A binder for this site has to cover exposed hydrophobic side chains on beta strands while also satisfying the charged and polar groups beside them, which give up water when buried. The target is lipoate--protein ligase from an Altiarchaeota archaeon, or possibly one domain of it, and the binder is a nanobody.

Target sequence: MELHEVDHKVPNGKLIRIKAALMGNSIQQITITGDFFLHPEERIVELERVLVGYEVDERKITSITNRILSGTTMVGISSNELTKAIMKLRSI

Starting nanobody: DVQLVESGGGLVQPGGSLRLSCAASESISSLPYVAWYRQGPGEQRELVAVILSNGITYYADSVKGRFTISRDNAKNMVYLLMSNLRPEDTAVYYCNRSTLGPWGQGTQVTVSS

Modelled complex:
Amino acid sequence: MELHEVDHKVPNGKLIRIKAALMGNSIQQITITGDFFLHPEERIVELERVLVGYEVDERKITSITNRILSGTTMVGISSNELTKAIMKLRSI
Amino acid sequence: DVQLVESGGGLVQPGGSLRLSCAASESISSLPYVAWYRQGPGEQRELVAVILSNGITYYADSVKGRFTISRDNAKNMVYLLMSNLRPEDTAVYYCNRSTLGPWGQGTQVTVSS
């Protein structure tokens, strides 16, 4: 199990920080933080939980992120930028 | 830990104005954002407004154009200026930096017709 931390700065936005434990390319644990606002805040917790067990694959991550964050209020970030941040785990 | 304390609520007639204050125990410049929420009688707590550390703001549709959120870093204060108040704005108002953390006592705003 490898521990990873990546930062993603949203253009004209805020910082997204991803901390993850990977086994191969599979997410065993993930924490999404940053200086952005997302409401209801519980949706980030749900996203973190749902991502466990998935590989870092762009199609799957995009689908999950869009679904879980549908209808949320995001300030300083977007679902697309969150997906980009998570996909940075592959480039480590 | 930063403590946030709400004040400035009261009884007001429809069309009136109030300014709510959110006093921080530490520098607010270190907080990524501060948000105002409200909870009306028998209702769930709802987001009202947000101000980010870089000055970006957000307003719920129900208050857009009537409420203004601002911050004063020198005084460690965040304000919510409420104008053209309606009975539907009656609620306990809370400022917070995380809905997953503890809530303050809030400040009651009552708009009576």

Every structure here is computed, and every effect on binding is predicted from those structures rather than measured. Numbering is sequential, not by an antibody scheme, and residues belong to the binder unless marked as the target's. Each step edits the baseline, the best design so far.

Step 1 makes S53->N in CDR2 and T99->Q in CDR3, where the old residues hydrogen-bond to target K14 and E41, respectively. The pair may render the binder more potent in the prediction, and both edits are kept. N53 retains its bond, while Q99 lies against target F37, H39 and E41 and hydrogen-bonds to target H39 and the backbone of L38 and E41. Glutamine's reach probably helps, although neither edit is tested alone.

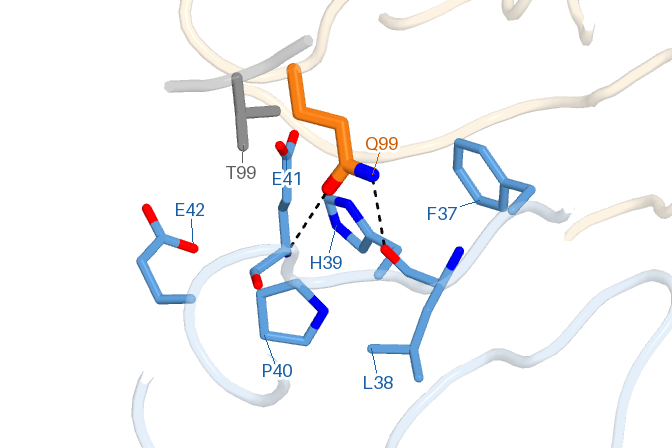
T99->Q beside target F37 to E42, with the old side chain gray, the new one orange and target residues blue. Throughout, dashed lines are the polar contacts of just the one model drawn; the discussion ignores those that don't recur across predictions.

Step 2 tries L52->Q, at a CDR2 leucine touching target K14 and V75, and Q99->L, at the new polar network. It would seem that these leave predicted affinity far lower, so the baseline stands. No reliable pose emerges, plausibly because a nonpolar contact turns polar while a hydrogen-bonding amide disappears.

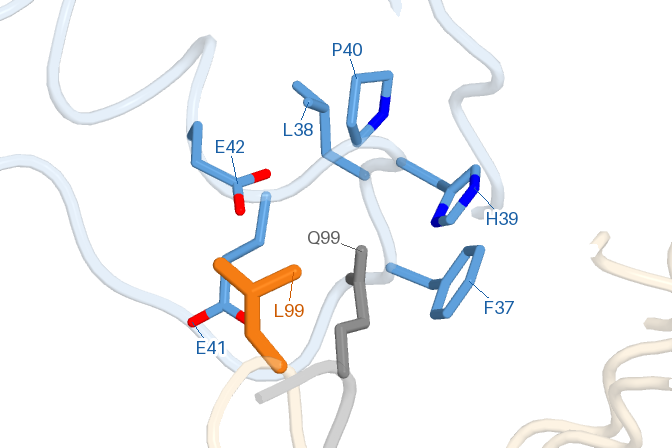
Q99->L overlaid on the earlier pose, near target F37 to E42.

Step 3 pairs A35->S, at a CDR1 residue grazing target F37, with Q99->R, at the glutamine spanning target F37 to E41. The variant is predicted to perform worse than the baseline. R99 meets target P40 and forms a salt bridge with target E42, which apparently cannot replace glutamine's network.

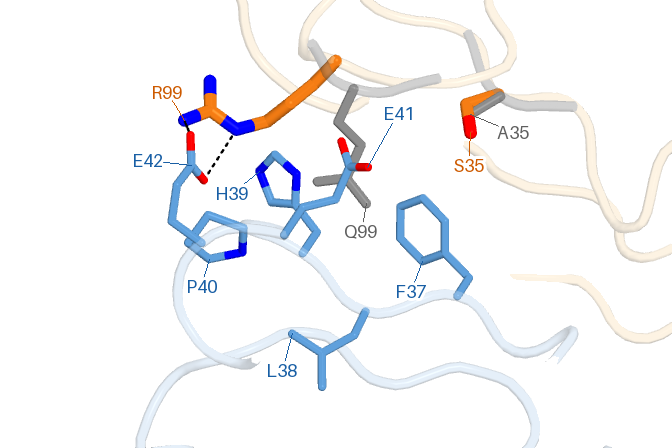
Q99->R and A35->S near target F37 to E42.

Step 4 applies L52->P and N53->K to two residues contacting target K14. Once they are introduced, the nanobody is expected to bind far more weakly. It cannot be placed with confidence; proline may distort CDR2, and the lysines may repel each other.

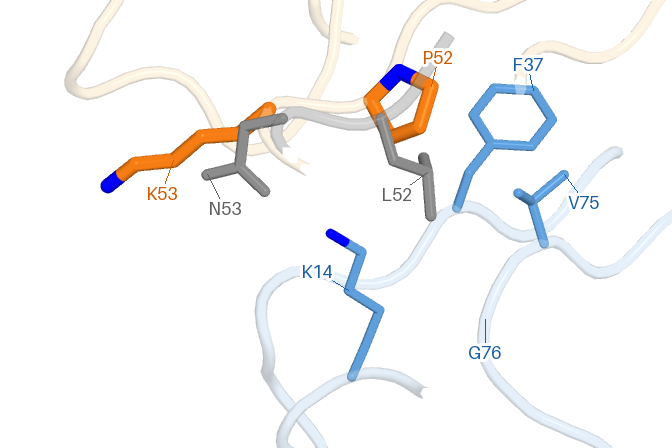
L52->P and N53->K near target K14, F37 and V75.

Step 5 combines S29->L in CDR1 with I56->L and Y58->G in CDR2. S29 has no lasting contact, I56 touches target V75, and Y58 covers target T73 and V75. The edits leave the modelled hold tighter, and all carry forward. L56 still meets target V75, G58 only skims it, and L29 finds no stable partner, so the contacts do not explain the gain.

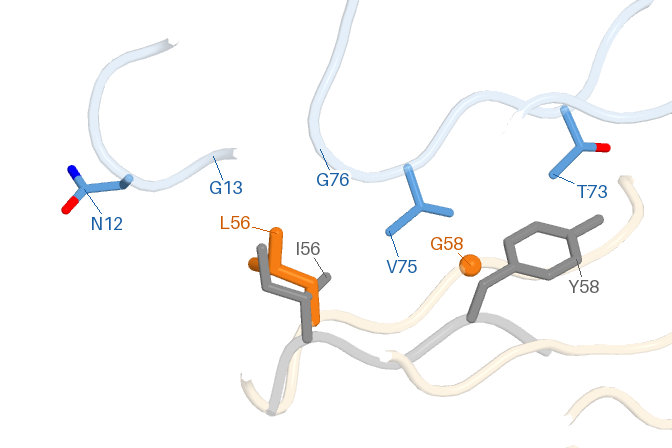
I56->L and Y58->G near target T73 and V75.

Step 6 makes P32->I, at a CDR1 residue now without a steady partner, and V50->P, at a CDR2 residue resting on target F37. Afterward the binder shows a computed gain in affinity and becomes the baseline. P50 keeps that contact and I32 reaches target D35, perhaps adding useful packing.

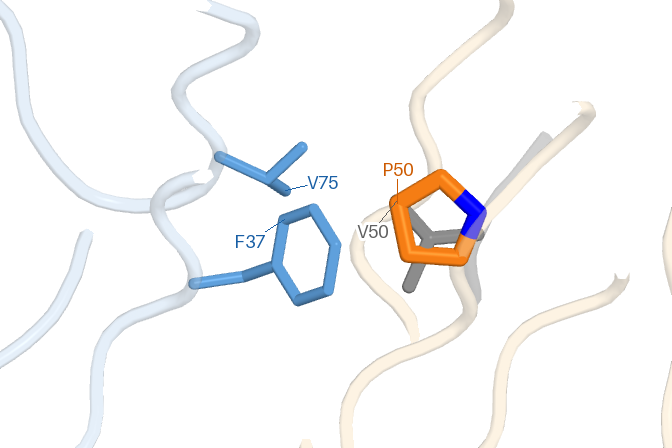
V50->P beside target F37 and V75.

Step 7 tries Y33->L, at a CDR1 ring lying on target F37, and N53->Y, at the hydrogen bond to target K14. These may render the binder far less potent, by prediction. No dependable pose results, and either the lost ring or the added bulk could be responsible.

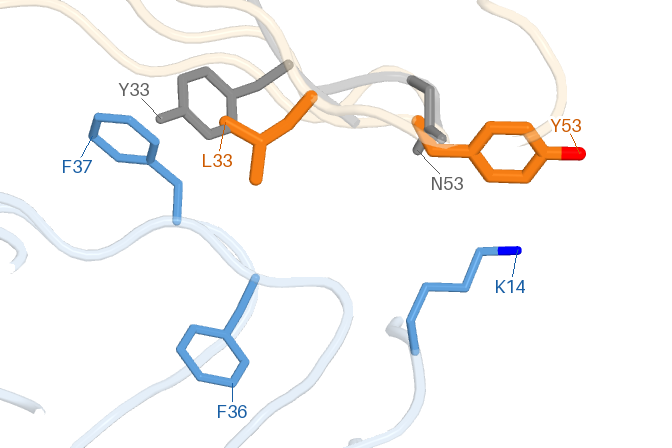
Y33->L and N53->Y near target K14 and F37.

Step 8 brings N54->D and L56->Q to CDR2, where N54 leans on target K14 and L56 now only brushes target V75 and nearby residues. It would seem that predicted affinity stays about where it was, and the baseline is unchanged. D54 gains a salt bridge to target K14, possibly offset by the cost of shedding water or by losing the leucine.

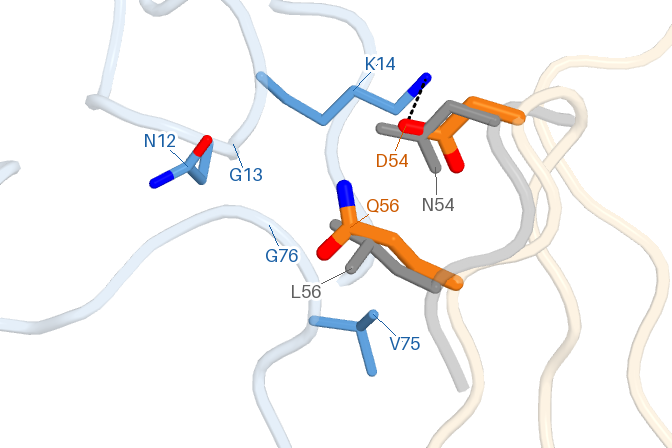
L56->Q and N54->D near target K14 and V75.

Step 9 makes L56->V and G58->N, both at light contacts with target V75. Against the target, the variant is predicted to perform far worse than the baseline. Its placement is uncertain, perhaps because the loop accommodates branched valine or the loss of glycine poorly.

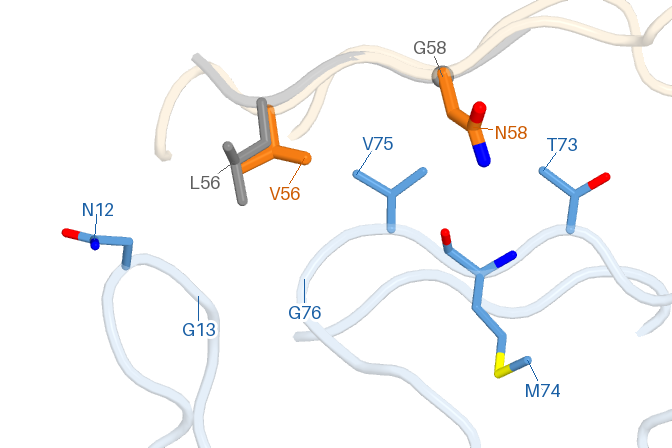
L56->V and G58->N overlaid on the earlier pose, near target T73 to G76.

Step 10 introduces I32->F and N54->L, at contacts with target D35 and K14, respectively. With both in place, modelled binding becomes much weaker. F32 has no lasting partner, and although L54 touches target K14, L52 and N53 let go of it. The new side chains may disturb the fit of both loops.

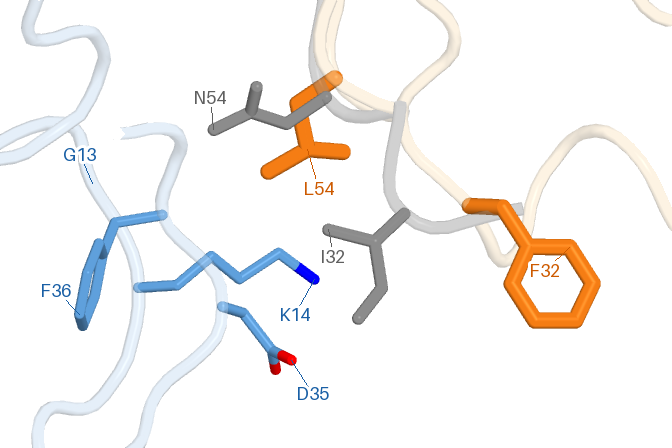
N54->L and I32->F near target K14 and D35.

Step 11 makes P50->V, over target F37, and L100->V, at a CDR3 residue grazing target E41 and E42. The predicted hold is tighter, and both join the baseline. The restored V50 still meets target F37 and V100 skims target E41, so the contacts offer no clear reason.

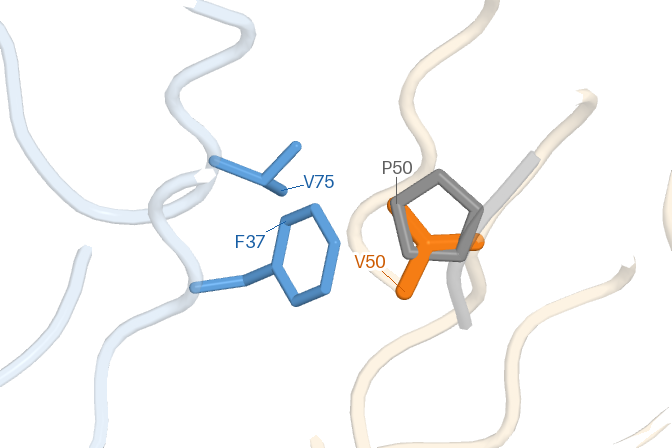
P50->V beside target F37 and V75.

Step 12 tries Y33->Q, over target F37, and N54->Q, where asparagine now hydrogen-bonds to the backbone of target G13. After these edits, a large loss in affinity is predicted. Q33 still touches target F37, while Q54 bonds to target K14 instead of G13. The ring, the shorter amide or both probably matter.

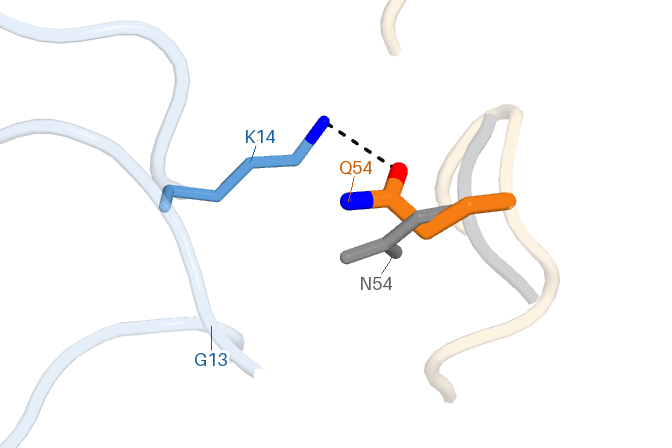
N54->Q beside target G13 and K14.

Step 13 pairs Y33->D, again over target F37, with Y59->W, at a CDR2 residue lacking steady contact. The prediction is that they may render the binder less potent. D33 and W59 merely graze the target, and I32 loses target D35. Aspartate likely suits neither the target's ring nor its nearby acid.

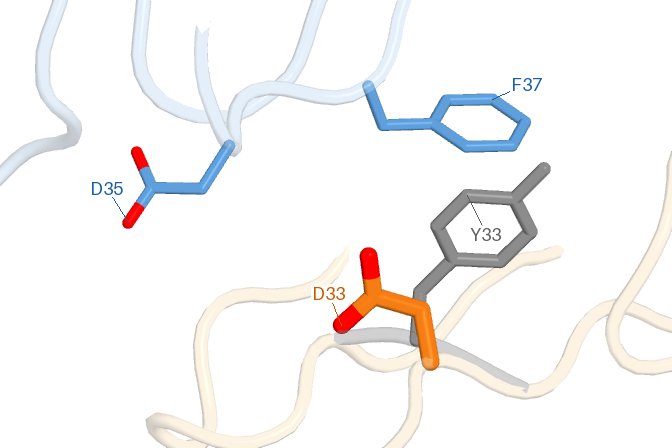
Y33->D near target D35 and F37.

Step 14 makes N53->S, L56->E and Q99->S, at residues engaging target K14, V75 and the F37 to E41 stretch, respectively. They would seem to leave computed affinity far lower. All three contacts become marginal, suggesting that the serines fall short and glutamate suits a nonpolar partner poorly.

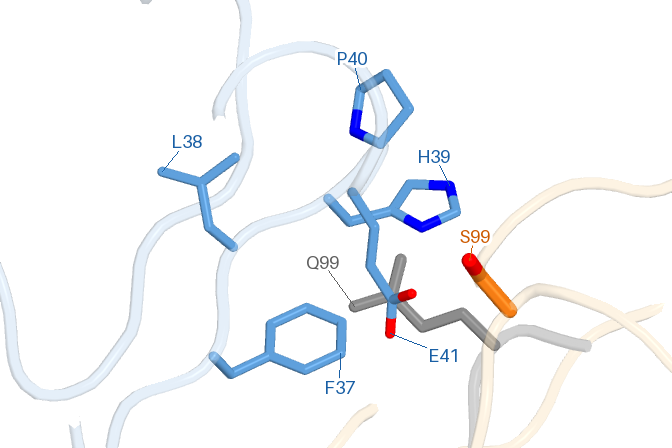
Q99->S beside target F37 to E41.

Step 15 applies L52->V and L56->V to the leucines on target V75. This variant is expected to perform far worse than the baseline. Both valines keep their partners, but N54 no longer rests on target K14, so shorter, beta-branched side chains may shift the loop.

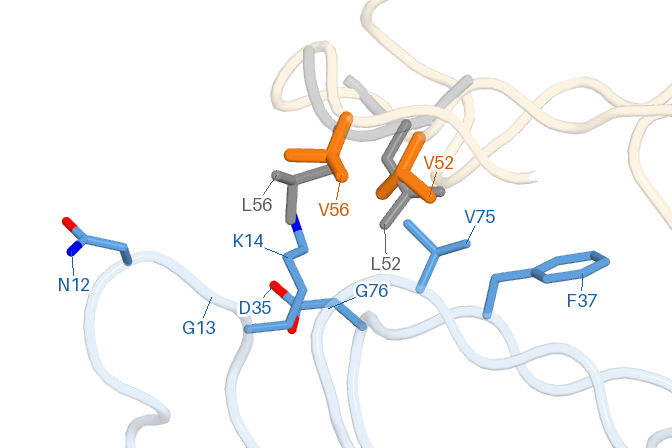
L52->V and L56->V near target K14 and V75.

Step 16 tries Y33->F, over target F37, and Q99->Y, at the bonds to target L38, H39 and E41. Once they are made, predicted binding becomes weaker. F33 keeps its contact, and Y99 lies against target H39 and E41 without glutamine's hydrogen bonds, the likelier source of the loss.

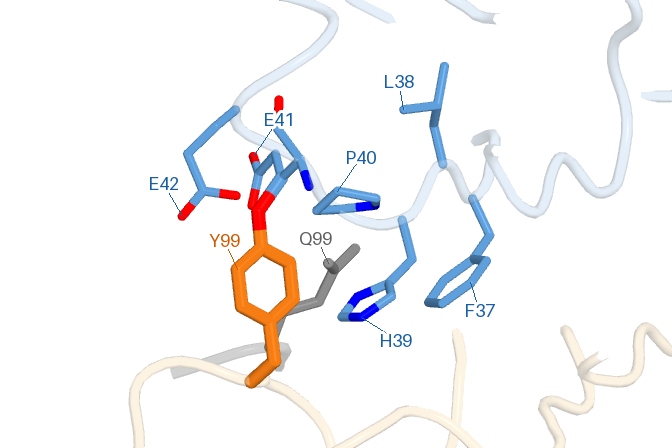
Q99->Y beside target F37 to E42.

Step 17 combines L52->R and L56->Y, both at target V75, with Y59->D, at a residue without a regular partner. They leave the modelled hold far looser. No convincing pose appears; arginine may be repelled by target K14, and the larger side chains may crowd the interface.

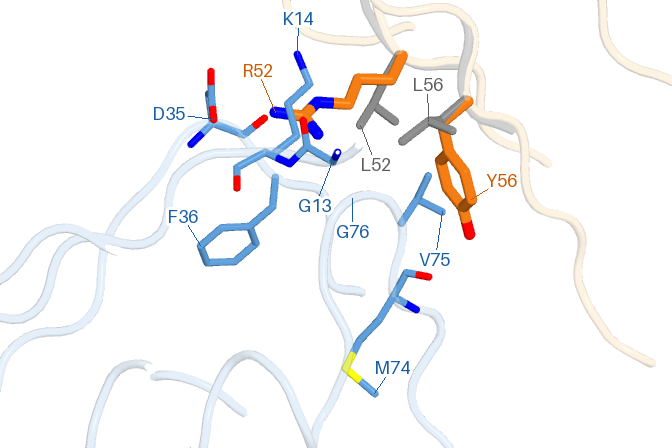
L52->R and L56->Y overlaid on the earlier pose, near target K14 and V75.

Step 18 makes L52->V, at target K14 and V75, and N54->I, at target G13 and K14. Afterward the binder shows a large computed loss in affinity. V52 no longer reaches target K14, and I54 touches target G13 without the hydrogen bond; both losses plausibly contribute.

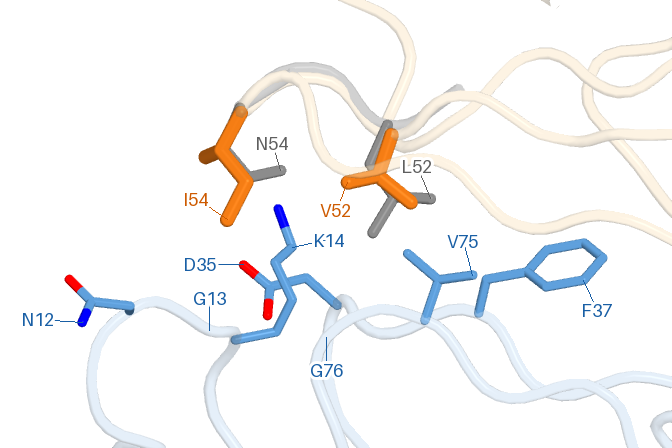
L52->V and N54->I near target G13, K14 and V75.

The best design is the baseline from step 11, with a confidently modelled interface and far better predicted binding than the start. It carries S29->L, P32->I, S53->N, I56->L, Y58->G, T99->Q and L100->V.

Final nanobody: DVQLVESGGGLVQPGGSLRLSCAASESILSLIYVAWYRQGPGEQRELVAVILNNGLTGYADSVKGRFTISRDNAKNMVYLLMSNLRPEDTAVYYCNRSQVGPWGQGTQVTVSS

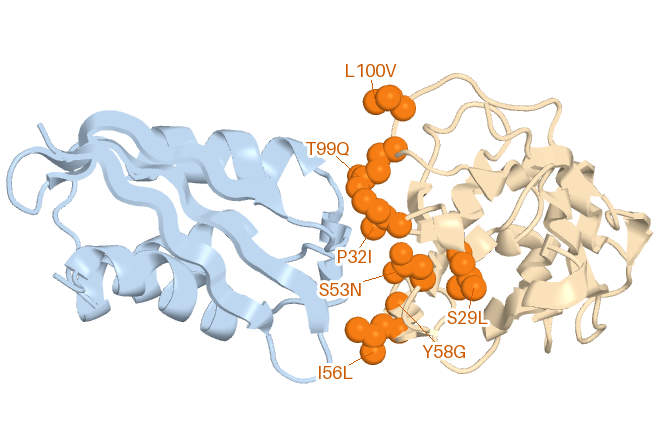
The final complex, with the target pale blue, the binder pale orange and side chains that differ from the start as orange spheres.

Because the edits come in groups, preferences at single positions remain inferences. The predictions favor a largely nonpolar center: an aromatic residue at 33, V50 and framework L47 on target F37, leucines at 52 and 56 on target V75, and I32 alongside on target D35. Around it they favor neutral amides of matching length, with N53 bonding to target K14, N54 to the backbone of target G13, and Q99 to target H39 and the backbone of L38 and E41. They disfavor variants that replace L52 or Q99, remove the ring at 33, or make 54 longer or nonpolar, and they give no support to trading these contacts for a salt bridge.